The binder covers a largely helical face of an HPt domain-containing protein from Arthrobacter. Leucine, valine, phenylalanine and methionine side chains lie there beside serines and a threonine, with charged residues nearby.

Target sequence: MAALPAAAPLVDPAALQDLGVQLDSPAVAKGFARDYTKMWDQRYRSLASALERGDLAGSMDAVLSLKTSSAMVGGLRLAQLAGELEGALRAGDMDHALSLLHDVAERGDETVDELQFSYVLWES

Starting binder, a 63-residue miniprotein with three helices: LSAREARIIVDDQREPILRDPSLAEKLLRYIEKQAAGLPPAEREAVIDTAREALEEVLREASQ

Predicted structure:
Amino acid sequence: MAALPAAAPLVDPAALQDLGVQLDSPAVAKGFARDYTKMWDQRYRSLASALERGDLAGSMDAVLSLKTSSAMVGGLRLAQLAGELEGALRAGDMDHALSLLHDVAERGDETVDELQFSYVLWES
Amino acid sequence: LSAREARIIVDDQREPILRDPSLAEKLLRYIEKQAAGLPPAEREAVIDTAREALEEVLREASQ
Repeated sequence: MAALPAAAPLVDPAALQDLGVQLDSPAVAKGFARDYTKMWDQRYRSLASALERGDLAGSMDAVLSLKTSSAMVGGLRLAQLAGELEGALRAGDMDHALSLLHDVAERGDETVDELQFSYVLWES
Repeated sequence: LSAREARIIVDDQREPILRDPSLAEKLLRYIEKQAAGLPPAEREAVIDTAREALEEVLREASQ
């Protein structure tokens, strides 16, 4: 992934539109965004718990789930953070991975709020 | 996009696919587009993994 500017956007509205085009269904794209907001708390808790236990394999699964789901719905900042955390895990740097959790939690809560706002705006 | 990530994408959508099996084909198209920039061997591995994972979910949906 190319480096983003220091202040990458939380959610790219064009990404949700592009997802609808890619899936040939705006309704399916909205469903993915809705499901993302419902799953956020569980995804975060799974990642945090695995990191706290030192469970490298579980941490990798959780961070990849976070990364791919965030990218799908246009959560670019969170996808970037997940990629940084993935890199820390591959380097064996658990301290760095743990240091990213606060940012992940804050950006995730903001991403969910933004998706819920955007989702409401696209309903007629 | 790795084969591991492709399986995670499919597994994360297991319940939505069980509710609407037509989503499986759409999700495969999404994964194919995300893999388009990969070297051919890696792209094939990603797509094969996604297809296998989707077949497992669809088999469950037809019980």

All structures and binding effects here are computed rather than measured, and may be mistaken. Each step mutates the template, the best binder so far, and is judged against it.

## Step 1: positions 19 and 41

Q: Does predicted binding survive p.Arg19Asp + p.Ala41Glu intact?

A: Yes, essentially intact, and the template stays. Binder Arg19 only grazes target Asp35, and its replacement finds no lasting partner. Position 41, on the binder's third helix, makes no persistent contact before or after.

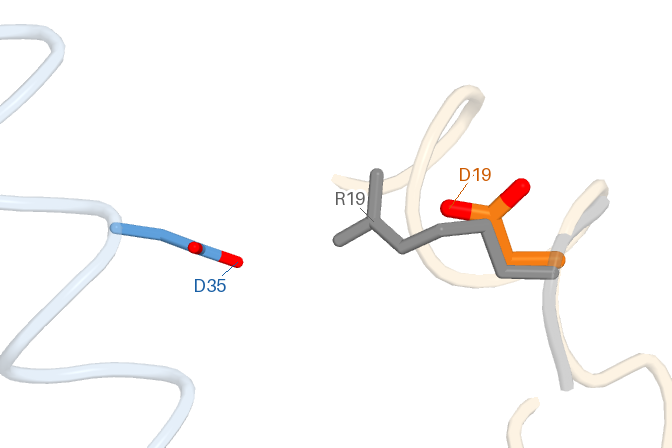
The p.Arg19Asp mutation near target Asp35, with the old side chain gray, the new one orange and target residues blue. Here and below, any dashes link polar atoms that lie close in one sampled model; the discussion ignores those that don't recur across predictions.

## Step 2: position 12

Q: What is your verdict on p.Asp12Asn: a help, a hindrance, or neither?

A: Neither, really, by prediction, so it is set aside. Binder Asp12 forms a salt bridge with target Arg43 and a hydrogen bond with Ser65. Neutral asparagine loses the bridge but hydrogen-bonds to target Thr68 and to Ser65's side chain and backbone, plausibly an even trade.

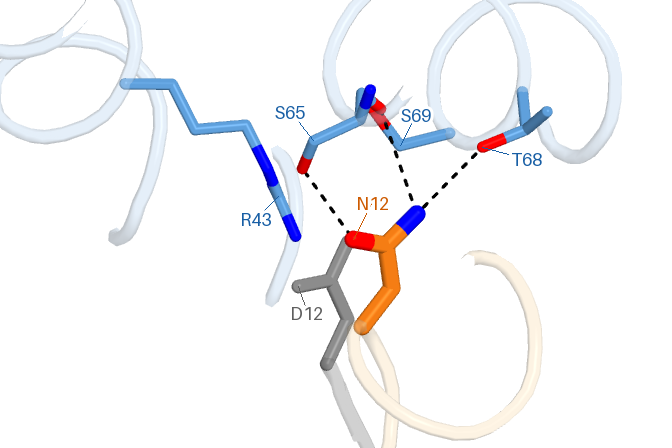
The p.Asp12Asn mutation with target Arg43, Ser65, Thr68 and Ser69.

## Step 3: position 5

Q: Suppose p.Glu5Ser were present. Would this be a poorer binder?

A: Yes, a poorer one is predicted, and the template stands. Binder Glu5 lies against target Leu64 and Thr68 and pairs with Lys67, though near the like-charged Glu86. Serine loses the salt bridge and merely brushes Leu64 and Thr68, so it is probably too short.

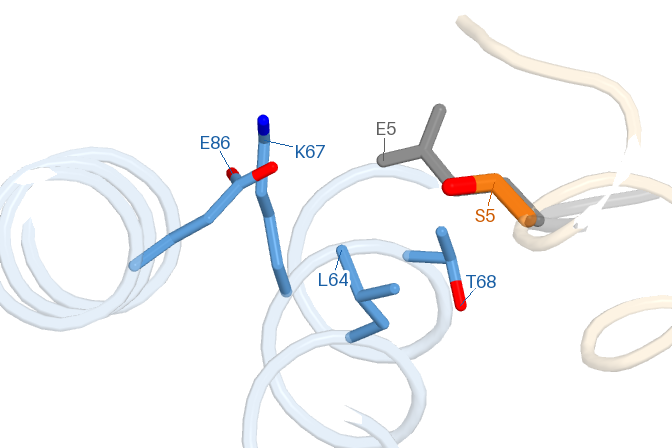
The p.Glu5Ser mutation with target Leu64, Lys67, Thr68 and Glu86.

## Step 4: position 13

Q: Does p.Gln13Leu improve complementarity at the interface?

A: Yes, predicted binding improves, and this becomes the template. Binder Gln13 rests against target Phe32, whereas leucine lightly touches target Leu23, Val28, Phe32 and Met72. The binder shifts: its Ile8 gains target Thr68, its Ile9 moves from Thr68 to Met72, and its Asp12 meets Phe32 while losing the bond to Ser65. A nonpolar side chain probably suits this oily patch, though the benefit may lie in the repositioning.

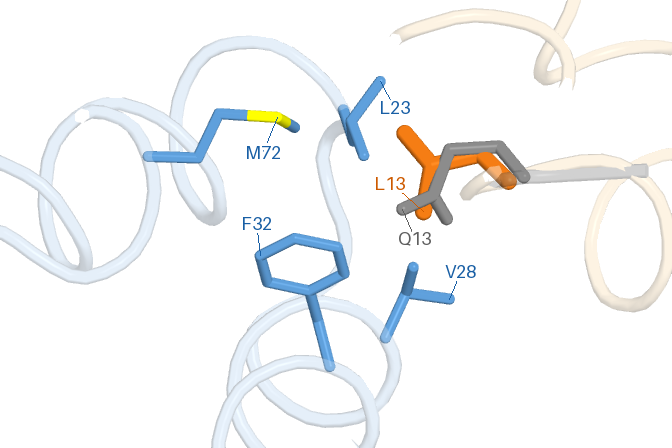
The p.Gln13Leu mutation with target Leu23, Val28, Phe32 and Met72, the old binder overlaid on the new pose.

## Step 5: positions 9 and 27

Q: Does binding come through p.Ile9Tyr + p.Leu27Val intact?

A: No, it is predicted to weaken, and neither mutation is kept. Binder Tyr9 touches target Thr68 as well as isoleucine's partner, Met72. Binder Val27, like the leucine before it, meets target Leu23. These contacts do not explain the decline.

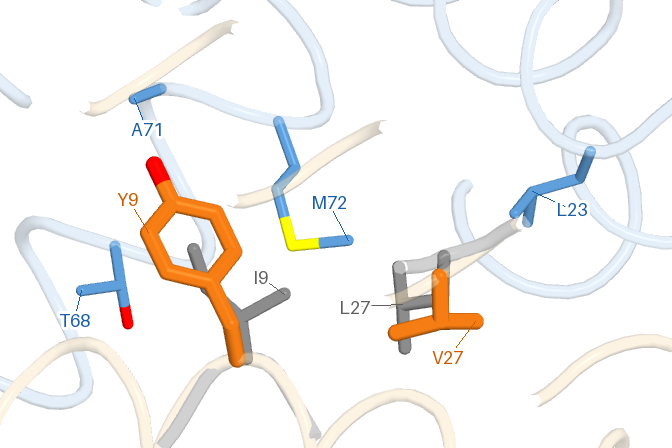
The p.Ile9Tyr + p.Leu27Val mutations with target Leu23, Thr68, Ala71 and Met72.

## Step 6: positions 23 and 33

Q: Is p.Leu23Trp + p.Lys33Asn a help, a hindrance, or neither?

A: A large predicted hindrance, so both are dropped. Binder position 23 exchanges target Leu23 for Val28. Binder position 33 trades a salt bridge with target Asp18 for a hydrogen bond and packing with Gln22. Tryptophan's bulk, the lost charge pair, or both could be responsible.

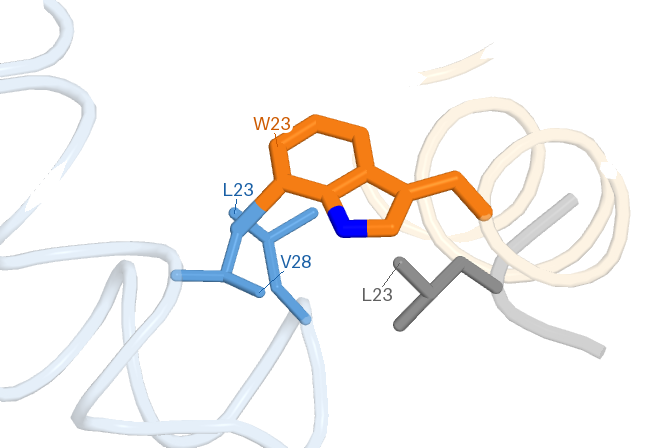
The p.Leu23Trp mutation with target Leu23 and Val28.

## Step 7: positions 5 and 13

Q: Suppose the template carried p.Glu5Pro + p.Leu13Tyr. Would it bind less well?

A: Yes, far less well in the model, and the pair is discarded. Binder Pro5 retains target Leu64 but loses Thr68 and the Lys67 salt bridge. Binder Tyr13 presses against target Phe32 and Met72, which leucine only skims, while binder Pro16 leaves target Val28. Proline may disturb the helix, or tyrosine may crowd the patch.

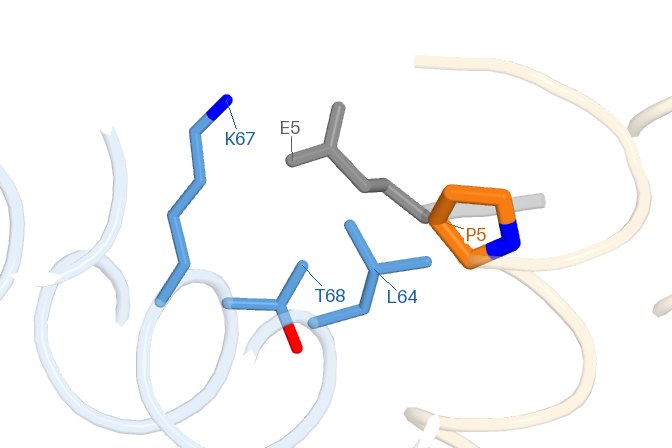
The p.Glu5Pro mutation with target Leu64, Lys67 and Thr68.

## Step 8: positions 5 and 23

Q: Does p.Glu5Arg + p.Leu23Phe make the surfaces a better match?

A: No, computed binding worsens sharply, and the template holds. Binder Arg5 hydrogen-bonds to target Thr68 but puts positive charge beside Lys67, formerly a salt-bridge partner. Binder Phe23 keeps target Leu23 and adds Val28, while binder Asp12 loses its bridge to target Arg43. Repulsion is a plausible cause, but neither mutation is tested alone.

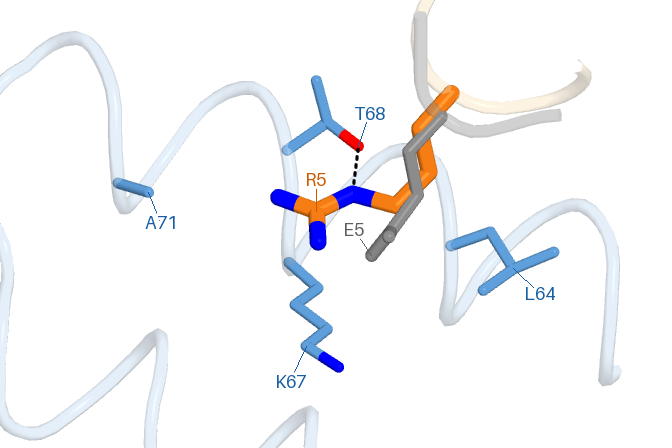
The p.Glu5Arg mutation with target Leu64, Lys67, Thr68 and Ala71.

## Step 9: positions 5 and 12

Q: Does binding survive p.Glu5Gln + p.Asp12Asn?

A: Yes, and it is predicted to improve, so both join Leu13 in the template. Binder Gln5 hydrogen-bonds to target Thr68, giving up the Lys67 bridge along with the like-charge encounter with Glu86. Binder Asn12 loses the bridge to target Arg43, keeps Phe32, adds Met72 and hydrogen-bonds to Ser69. Binder Leu13 also settles against target Phe32 and Met72. Asparagine makes little difference in step 2, so any benefit from it probably depends on its changed surroundings.

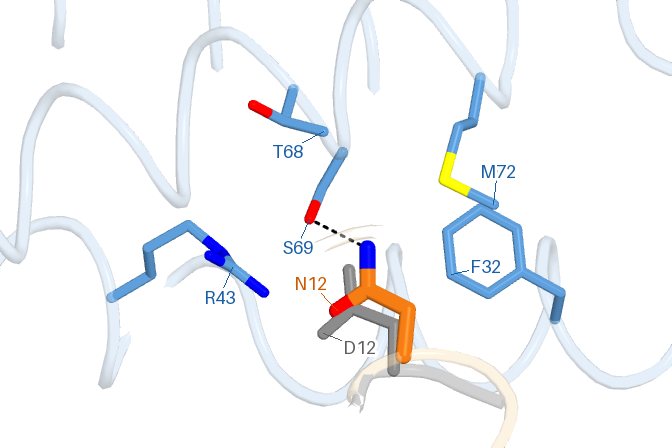
The p.Asp12Asn mutation with target Phe32, Arg43, Thr68, Ser69 and Met72.

## Step 10: position 4

Q: How would you call p.Arg4Gln: help, hindrance, or neither?

A: Neither, as modelled, and the template keeps arginine. Binder Gln4 preserves the contact with target Leu64 but loses the salt bridge to Asp61, suggesting that this charge pair contributes little.

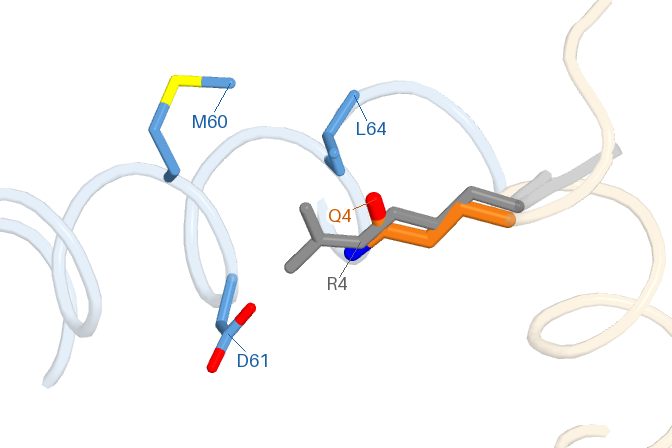
The p.Arg4Gln mutation with target Met60, Asp61 and Leu64.

## Step 11: position 8

Q: Imagine p.Ile8Trp in place. Would the binder be poorer?

A: Yes, much poorer by prediction, so isoleucine stays. Binder Ile8 sits against target Leu64, Ser65 and Thr68. Tryptophan leaves Leu64, spreads to target Phe32, Arg43 and Ser69, and hydrogen-bonds to Ser65. Meanwhile binder Asn12 loses target Phe32, Ser69 and Met72. The large ring apparently gains its contacts at a neighbor's expense.

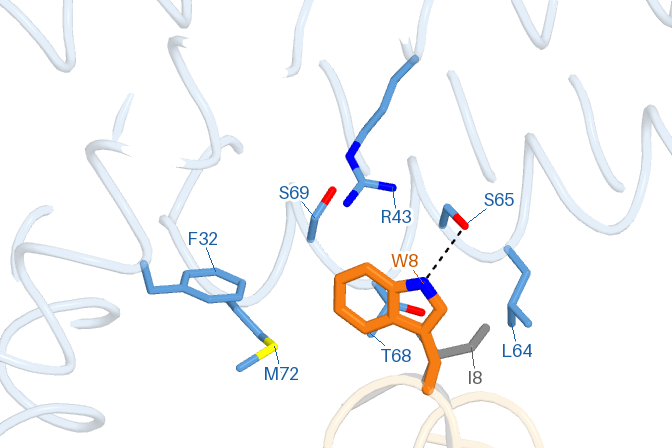
The p.Ile8Trp mutation with target Phe32, Arg43, Leu64, Ser65, Thr68, Ser69 and Met72.

## Step 12: positions 30 and 34

Q: Does p.Tyr30Leu + p.Gln34Asn improve the fit?

A: No, expected binding is far worse, and neither carries forward. Binder Tyr30 covers target Leu19 and Gln22, whereas leucine meets target Gln22 and Leu23. Binder Asn34 loses glutamine's faint touch on target Asp18. The hydrogen bonds from binder Gln5 and Asn12 also vanish, suggesting that changes on the second helix can unsettle the first.

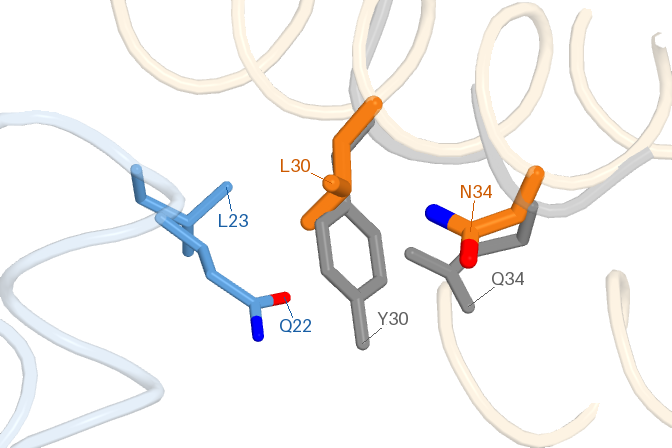
The p.Tyr30Leu + p.Gln34Asn mutations with target Gln22 and Leu23, the old binder overlaid on the new pose.

## Step 13: position 9

Q: Does binding withstand p.Ile9Phe?

A: No, it weakens greatly in the prediction, and isoleucine remains. Both side chains contact target Thr68 and Met72, so the partners alone offer no explanation. A rigid ring may fit this spot less well than a compact, branched chain.

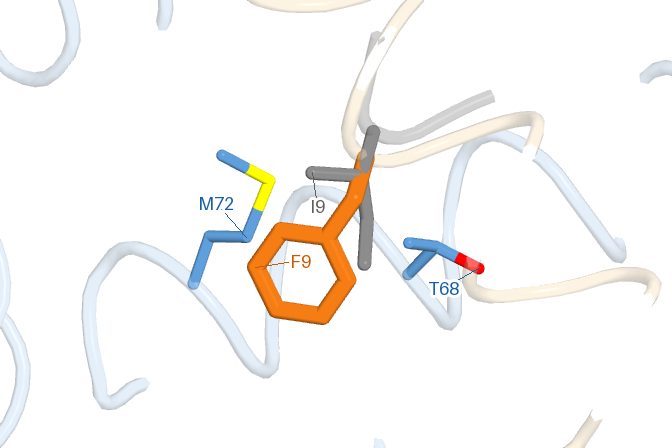
The p.Ile9Phe mutation with target Thr68 and Met72.

## Step 14: positions 9 and 34

Q: Your verdict on p.Ile9Tyr + p.Gln34Leu: does it help, hinder, or do neither?

A: It hinders predicted binding, leaving the template unchanged. Binder Tyr9 keeps target Thr68 and Met72. Binder Leu34 loses the slight contact with target Asp18, which binder Tyr30 now engages. The mutations are not separated here, but steps 5 and 13 cast suspicion on the ring at position 9.

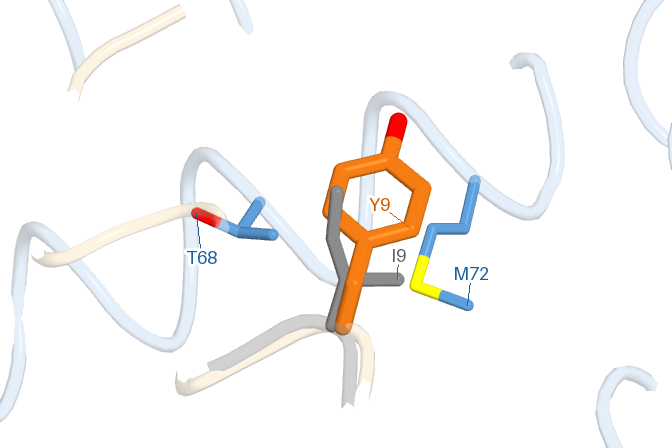
The p.Ile9Tyr mutation with target Thr68 and Met72.

## Step 15: position 27

Q: Suppose p.Leu27Met were present. Would binding suffer?

A: Yes, the model gives a poorer binder, so leucine is retained. Either side chain rests against target Leu23, leaving the loss unexplained by contacts. Flexible methionine may be costlier to hold in place.

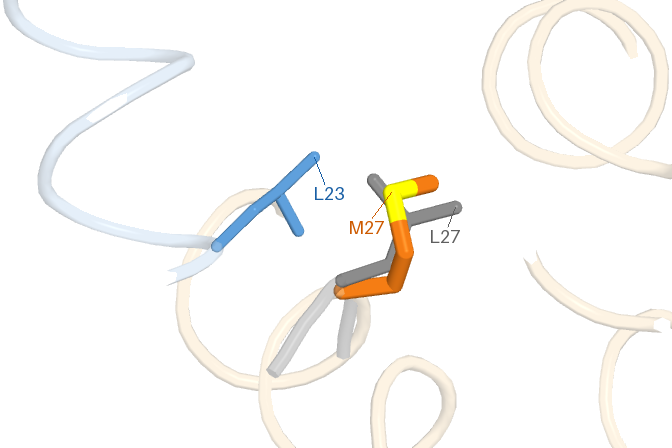
The p.Leu27Met mutation with target Leu23.

## Step 16: positions 4 and 5

Q: Does p.Arg4Gln + p.Gln5Glu improve complementarity?

A: No, predicted binding is about unchanged, and the template stays. Binder Gln4 again loses the bridge to target Asp61. Binder Glu5 exchanges the hydrogen bond to target Thr68 for the Lys67 bridge, with Glu86 close again. Read with step 10, this suggests that glutamate and glutamine serve similarly at position 5, and hints that Asn12 matters more in step 9.

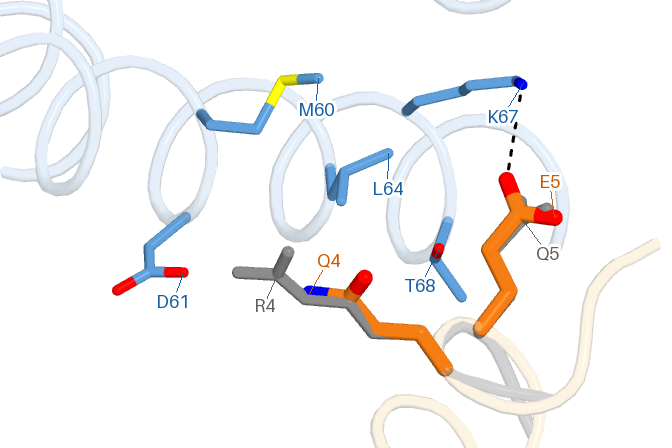
The p.Arg4Gln + p.Gln5Glu mutations with target Met60, Asp61, Leu64, Lys67 and Thr68.

## What this target wants

The best design is the template from step 9, carrying p.Glu5Gln + p.Asp12Asn + p.Gln13Leu. It is predicted to bind far better than the start, and its interface is modelled with confidence.

Final sequence: LSARQARIIVDNLREPILRDPSLAEKLLRYIEKQAAGLPPAEREAVIDTAREALEEVLREASQ

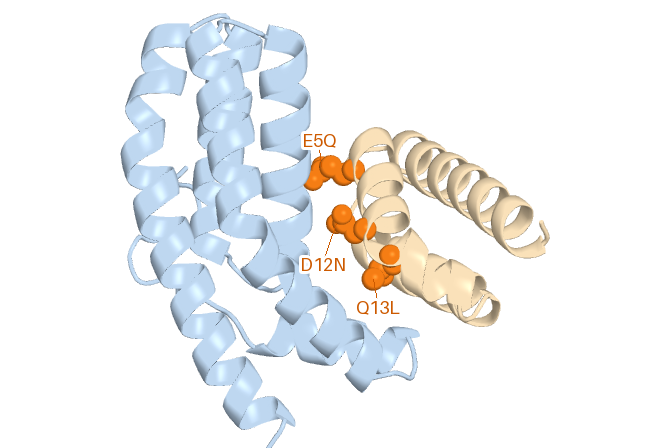
The final complex, with the target pale blue, the binder pale orange and side chains that differ from the start as orange spheres.

On the binder's first helix, the predictions favor medium-sized aliphatic side chains: Ile8 against target Leu64, Ser65 and Thr68, Ile9 against Thr68 and Met72, and Leu13 against Phe32 and Met72. Alongside Leu13 they favor neutral Asn12, bonded to target Ser69. Binder position 5 accepts glutamine or glutamate, and position 4 arginine or glutamine.

On the second helix, they favor keeping binder Leu23 and Leu27 against the target's Leu23, Tyr30 over target Leu19 and Gln22, and Lys33 paired with target Asp18, although only position 27 is tested alone.

The predictions disfavor serine at binder position 5, tryptophan at 8, aromatic rings at 9 and methionine at 27. Proline or arginine at 5 and rings at 13 or 23 are suspect from paired mutations only. On this surface, a side chain that leaves its neighbors well seated tends to fare better than one that simply touches more.